Student: The target is the molybdopterin synthase sulfur carrier subunit from Chloroflexota: MPVVRFPPALKYYVEDHSEMEISASTVTELLAALVTRYPSLKFHLLDADGKLRRHFNVFVNGEHIRELAGLETKLKPEDKVILMASASGG

The starting design is a 75-residue minibinder: PSLEELFSVESLKKILENPELKGEYYDAIDKVFGPSEKSDKMSNIFFEGWVNVVKNGASIEEFSESLLKALEELQ

Modelled complex:
């Protein structure tokens, strides 16, 4: 399963995990799974259309998803996904 | 409502009872600044401020003050 790493502020909403394995084949599916497990993330993470809010960024194996297929970027079991807020290095 | 009204103590306290109202805040920030680096910075201050309240015991009054200062600086 892909591994997702969280920014420090977001850890509060995910039981203080710094990272976790999530079954998902796309970034969209990964974000949906996170919100399903931790509903309190929904209003911070996703807009009304279910798209990632612009103050968050996603990297797959060190590359921003805008350089890939965006939210439809496919994930492999060995992939490292980093979720970051815009104003932090993370 | 204006961002100044939304960032008031009274308005922020409503989120404690109705967490879904957080979405309105992000939407309003984007509307006022236009989707931009300024709106991203303001939205992240709002996001991190809630964590500071719930995790570190910051008051809603302190949160409101920091939001209003950020609003003044970014406009």

Where do they meet?

Tutor: Binder helices 3 and 4 and the loop between them cover a site that includes the target's nonpolar A9, L10, F43 and F56, along with Y12, Y13, H44, H55 and the positively charged R53 and R54. Every structure and binding effect we discuss is a computational prediction, not a measurement. Each mutant is compared with the parent sequence, meaning the best design so far.

Student: Is this binder improved by N44→G?

Tutor: It appears not; predicted binding worsens sharply. On binder helix 4, N44 only grazes target H55, A85 and A87, yet the mutant has no reliable docking position. Glycine's flexibility may destabilize the helix.

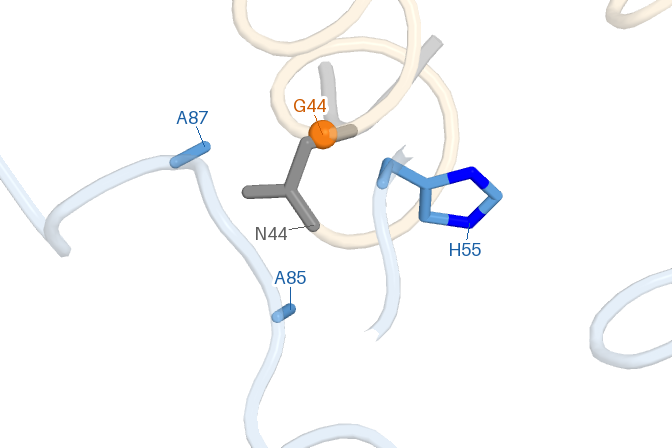
N44→G near target H55, A85 and A87, with the old side chain gray, the new one orange and target residues blue. Each close-up shows one of several predicted models, with close polar atoms joined by dashes; the discussion ignores those that don't recur across predictions.

Student: Is P19→W a neutral change as far as binding goes?

Tutor: No, it's predicted to be detrimental. P19, on binder helix 3, lightly touches target F43. With tryptophan there, the binder cannot be placed with confidence, so the contacts leave the cause open.

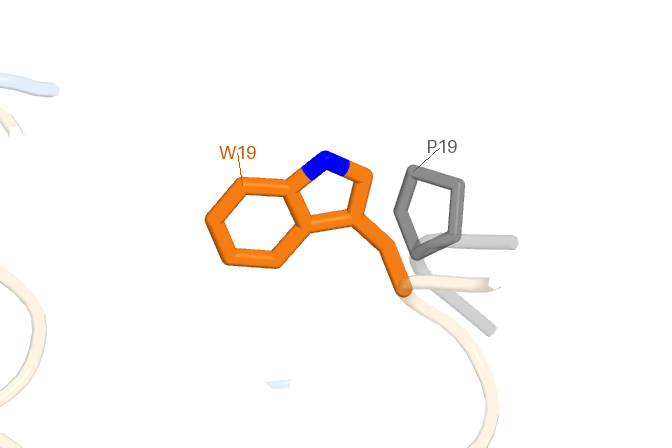
P19→W, with no target residue close enough to be drawn.

Student: Is the S39→N mutant predicted to strengthen or weaken binding?

Tutor: To weaken it. Either residue at this helix 4 position just brushes target R54, but binder P35 loses its packing against R54, and binder D40 against target H55. The larger side chain may nudge its neighbours out of place.

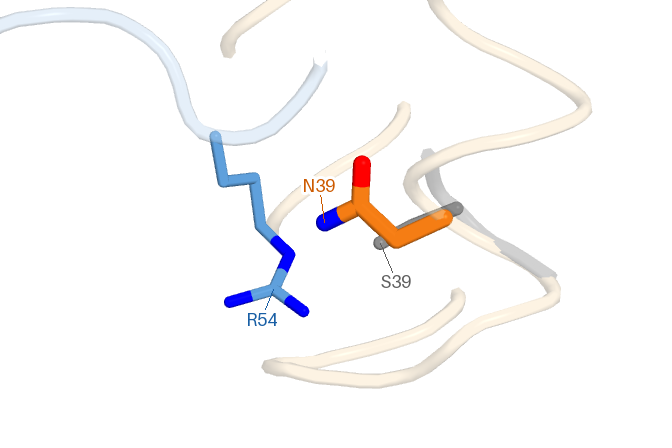
S39→N beside target R54.

Student: I'm deciding whether to order F47→N. Does it bind better or worse than the parent sequence?

Tutor: Far worse, by prediction. From helix 4, F47 reaches into a pocket formed by target A9, L10, Y13, H44, H55 and F56. Small, polar asparagine probably suits that largely nonpolar space poorly, and no convincing complex emerges.

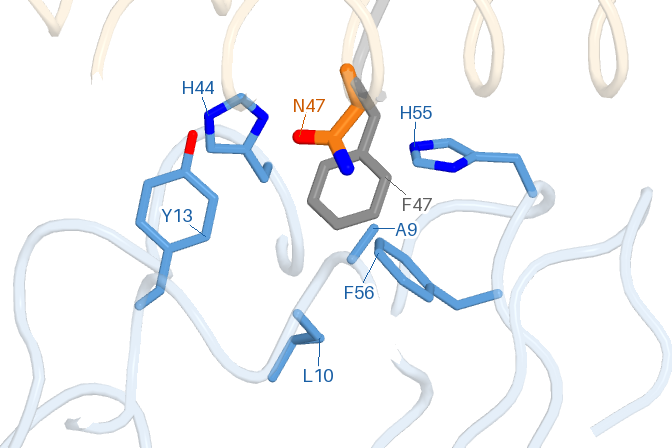
F47→N laid onto the parent's pose, among target A9, L10, Y13, H44, H55 and F56.

Student: Is the binder improved by S43→Y?

Tutor: It appears not; modelled binding falls steeply. The binder's S43, on helix 4, rests against target H55, while the mutant's placement is uncertain. There may be too little room for a tyrosine ring.

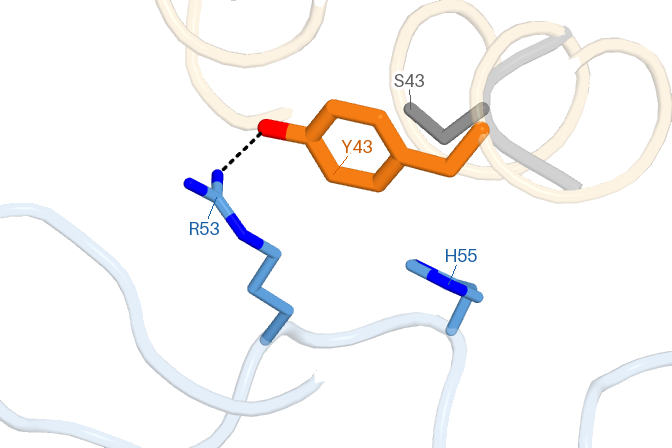
S43→Y with target R53 and H55.

Student: Is F47→S neutral for binding?

Tutor: No, it's predicted to be very harmful. Serine offers little to replace the ring's packing against target L10, F56 and their neighbours, and no dependable bound arrangement remains. As with asparagine, lost hydrophobic contact is the likely cause.

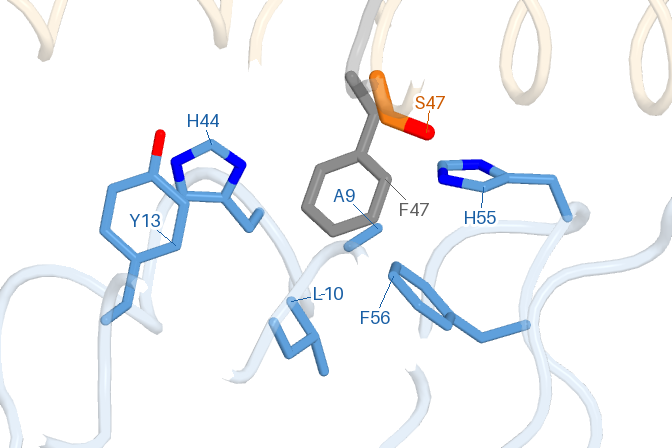
F47→S among target A9, L10, Y13, H44, H55 and F56.

Student: Is K55→E expected to strengthen or weaken binding?

Tutor: It's expected to weaken it. Both side chains lie against target Y12 from helix 4, but glutamate brings a negative charge close to target D16. Repulsion between the two plausibly explains the loss.

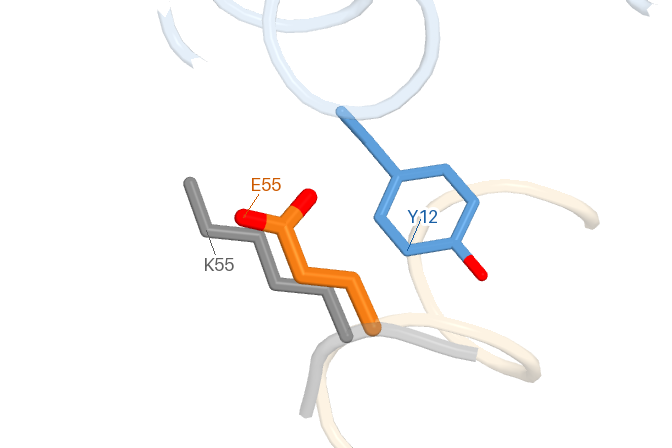
K55→E next to target Y12.

Student: If I order P35→Y, should it bind better or worse than the parent sequence?

Tutor: Much worse, according to the prediction. P35 sits in the binder's loop against target R54, and the mutant finds no clear seat on the target. Proline restricts the backbone, so it may hold this loop in a useful shape.

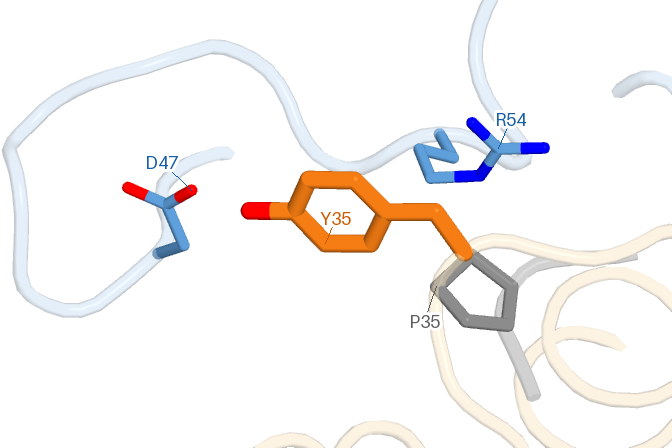
P35→Y with target D47 and R54.

Student: Does E20→Y improve the binder?

Tutor: It appears not; computed binding worsens. Glutamate on helix 3 already leans on target F43, and tyrosine does the same. The ring gains no new partner, though the contacts don't explain the decline.

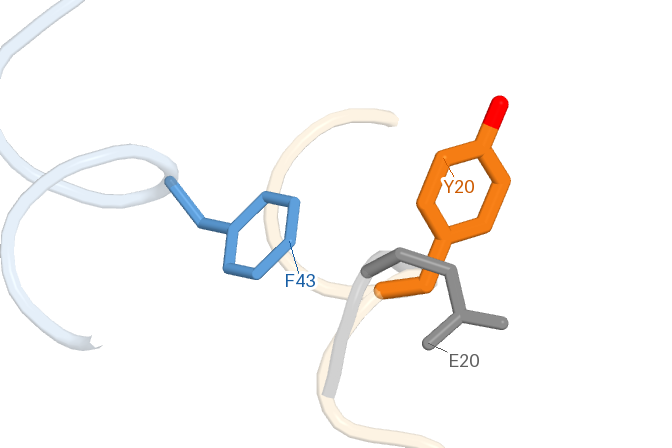
E20→Y beside target F43.

Student: Is Y26→F a neutral mutation?

Tutor: No, predicted binding suffers greatly. Y26, on helix 3, nestles among target F43, H44, R53 and H55 and hydrogen bonds to H44. Phenylalanine lacks only the hydroxyl, yet the mutant cannot be docked reliably, which suggests that this hydrogen bond matters.

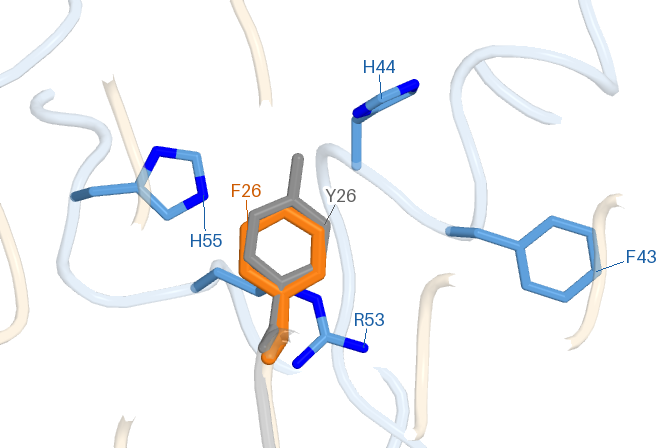
Y26→F laid onto the parent's pose, with target F43, H44, R53 and H55.

Student: Is F47→R predicted to strengthen or weaken binding?

Tutor: To weaken it severely, leaving no trustworthy complex. Taking phenylalanine's place would put arginine's charge beside target A9, L10 and F56. Burying a charge among such nonpolar groups is probably too costly.

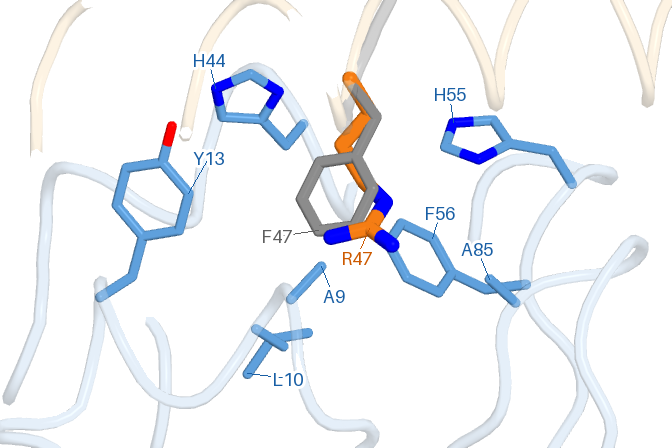
F47→R laid onto the parent's pose, amid target A9, L10, Y13, H44, H55, F56 and A85.

Student: I'm considering ordering F47→L. Does it bind better or worse than the parent sequence?

Tutor: Better; predicted binding improves. Leucine keeps contact with target A9, L10, H44 and F56 while giving up Y13 and H55. Elsewhere, binder N44 settles against target H55, and binder V51 loses target A9. The pocket seems to need a hydrophobic side chain, and leucine may fit more comfortably than the ring. L47 joins the parent sequence.

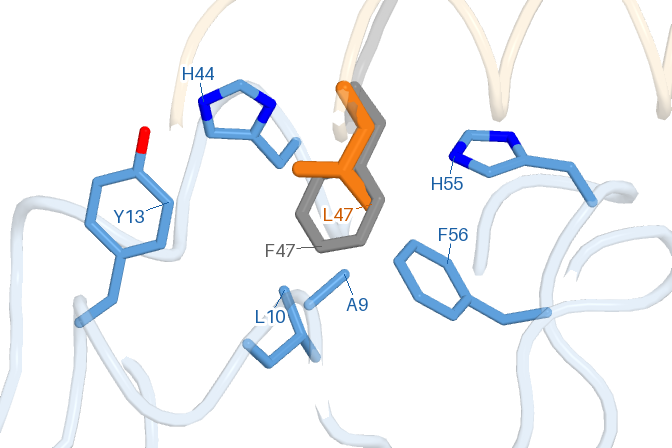
F47→L among target A9, L10, Y13, H44, H55 and F56.

Student: Is this new parent improved by D30→W?

Tutor: It appears not; predicted binding is far poorer. D30, on helix 3, hardly reaches target R54. Tryptophan presses against that arginine, but binder P35 loses its own contact with it. The ring may displace the loop, and removing a negative charge near R54 could also hurt.

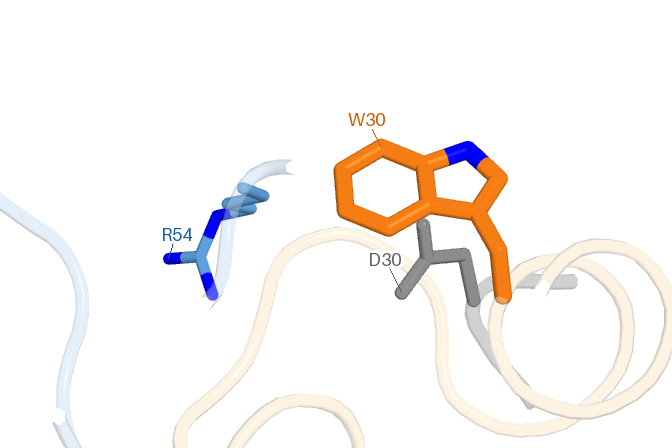
D30→W beside target R54.

Student: Is P19→I neutral as far as binding goes?

Tutor: No, it's computed to be detrimental. Where proline skims target F43, isoleucine packs against both F43 and S40, and binder K22 gains a hydrogen bond to target Y13. Those gains don't explain the result. Since tryptophan also fares worse, proline's backbone shape may be what counts.

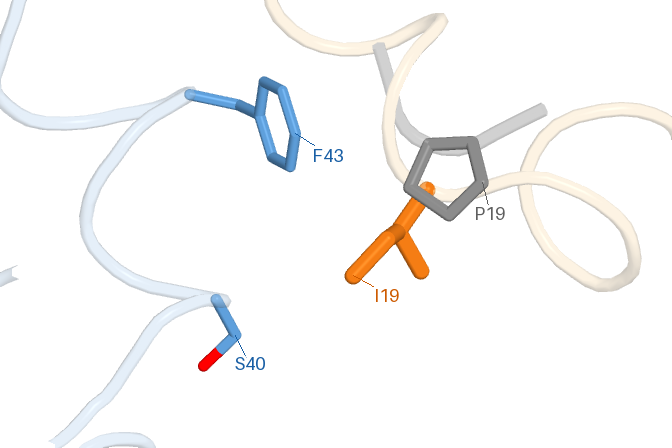
P19→I with target S40 and F43.

Student: Is the V51→T mutant predicted to strengthen or weaken binding?

Tutor: To strengthen it. Valine on helix 4 touches target Y13. Threonine is similar in size but contacts both Y12 and Y13 and hydrogen bonds to Y13, while binder V54 gains a backbone hydrogen bond to target Y12. The added hydroxyl seems well suited to these tyrosines, and T51 is carried forward with L47.

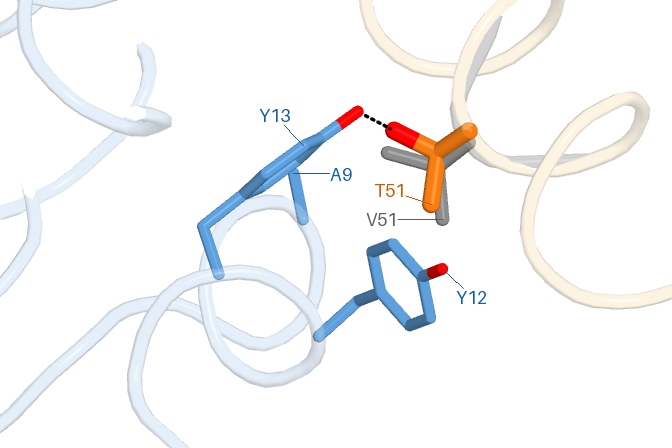
V51→T near target A9, Y12 and Y13.

Student: Suppose I order D40→W. Does it bind better or worse than the parent sequence?

Tutor: Far worse; predicted binding drops heavily. In the parent, D40 on helix 4 lies against target R54, H55 and S86 and forms a salt bridge with R54. The mutant has no well-defined position, perhaps because tryptophan is too bulky here.

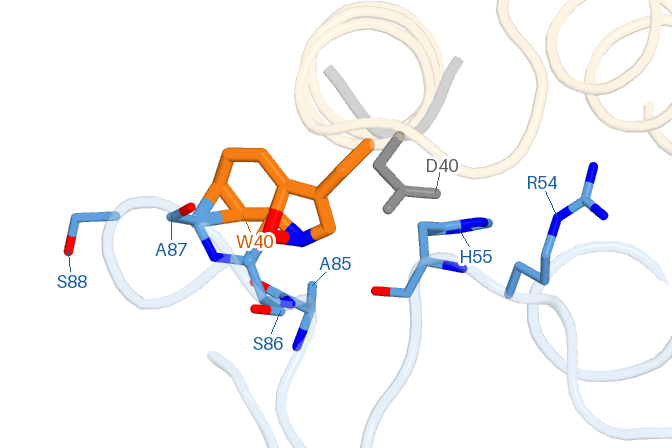
D40→W with target R54, H55, A85, S86, A87 and S88.

Student: Is the binder improved by D40→N?

Tutor: It appears not; predicted binding stays about the same. Asparagine keeps only the contact with target H55, and the salt bridge goes. That bridge therefore seems dispensable, which points to size as tryptophan's problem. The parent sequence keeps D40.

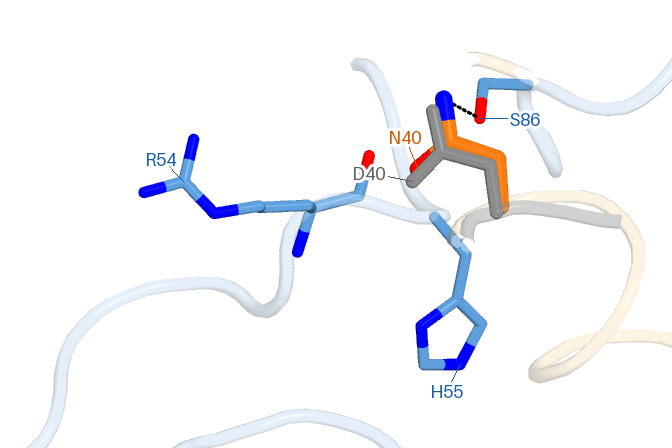
D40→N with target R54, H55 and S86.

Student: Is N44→V a neutral change?

Tutor: No, it's predicted to be beneficial. Valine retains asparagine's contact with target H55 and adds S86 and S88 in a target loop, although binder K22 loses a contact with target F43. A compact nonpolar side chain apparently fills this space better than asparagine, whereas glycine has nothing to fill it with. V44 enters the parent sequence.

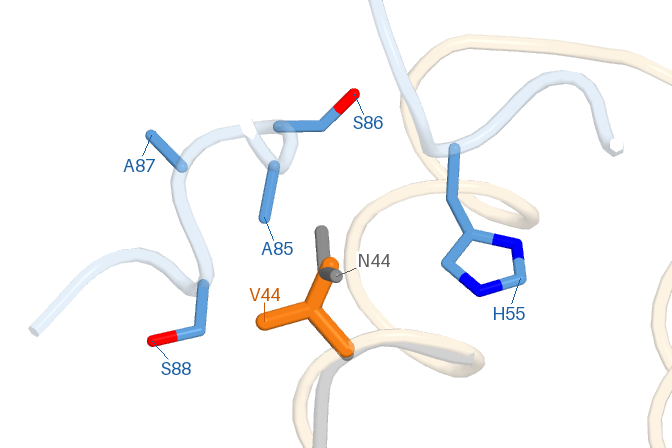
N44→V near target H55, A85, S86, A87 and S88.

Student: Is T51→V expected to strengthen or weaken binding?

Tutor: It's expected to weaken it. Valine still touches target Y13 but loses the hydrogen bond to it and the packing against Y12. This reversal supports a role for the hydroxyl with V44 present too, so T51 stays.

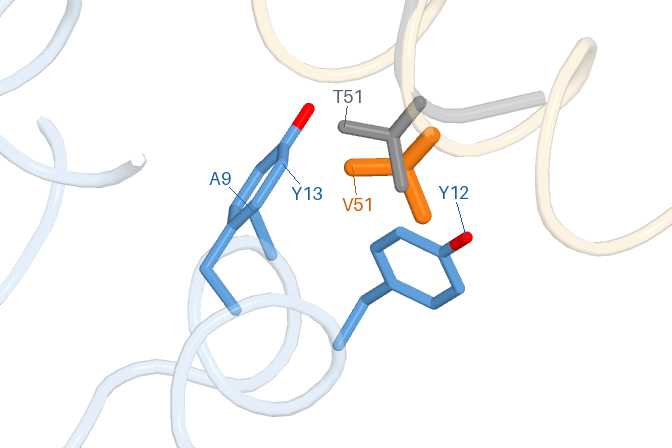
T51→V near target A9, Y12 and Y13.

Student: Which design is best overall?

Tutor: The one carrying N44→V/F47→L/V51→T, all on helix 4. It is predicted to bind far better than the starting design, and its interface is modelled with confidence.

Its sequence is: PSLEELFSVESLKKILENPELKGEYYDAIDKVFGPSEKSDKMSVIFLEGWTNVVKNGASIEEFSESLLKALEELQ

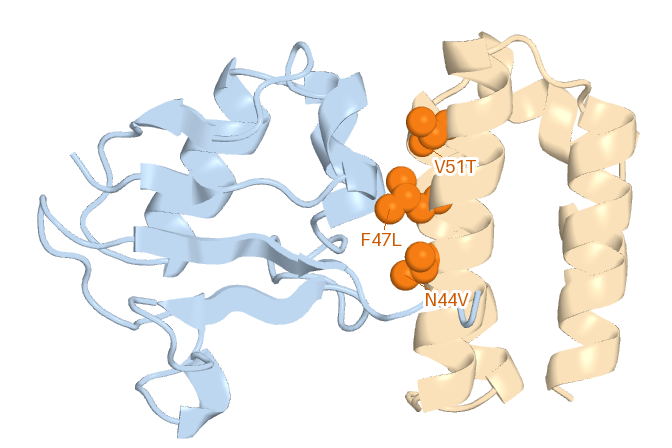
The whole final complex, with the target pale blue, the binder pale orange and side chains that differ from the start as orange spheres.

Student: What does this target want from a binder?

Tutor: On helix 4, the predictions favor a hydrophobic residue at 47, leucine over phenylalanine, facing target L10, H44 and F56. Around it they favor valine at 44 against target H55, S86 and S88, and threonine at 51 to hydrogen bond with target Y13. On helix 3, they favor tyrosine at 26, with its hydroxyl reaching target H44. Binder position 40 accepts aspartate or asparagine, while P19, E20, P35 and S39 each do better than the replacements tried.

They disfavor polar or charged residues at binder position 47, glycine at 44, a negative charge at 55 near target D16, and large aromatic rings at 30, 35, 40 or 43, around target R54 and H55. Fit appears to matter more than the number of neighbours: a side chain can touch more of the target and still lower predicted binding.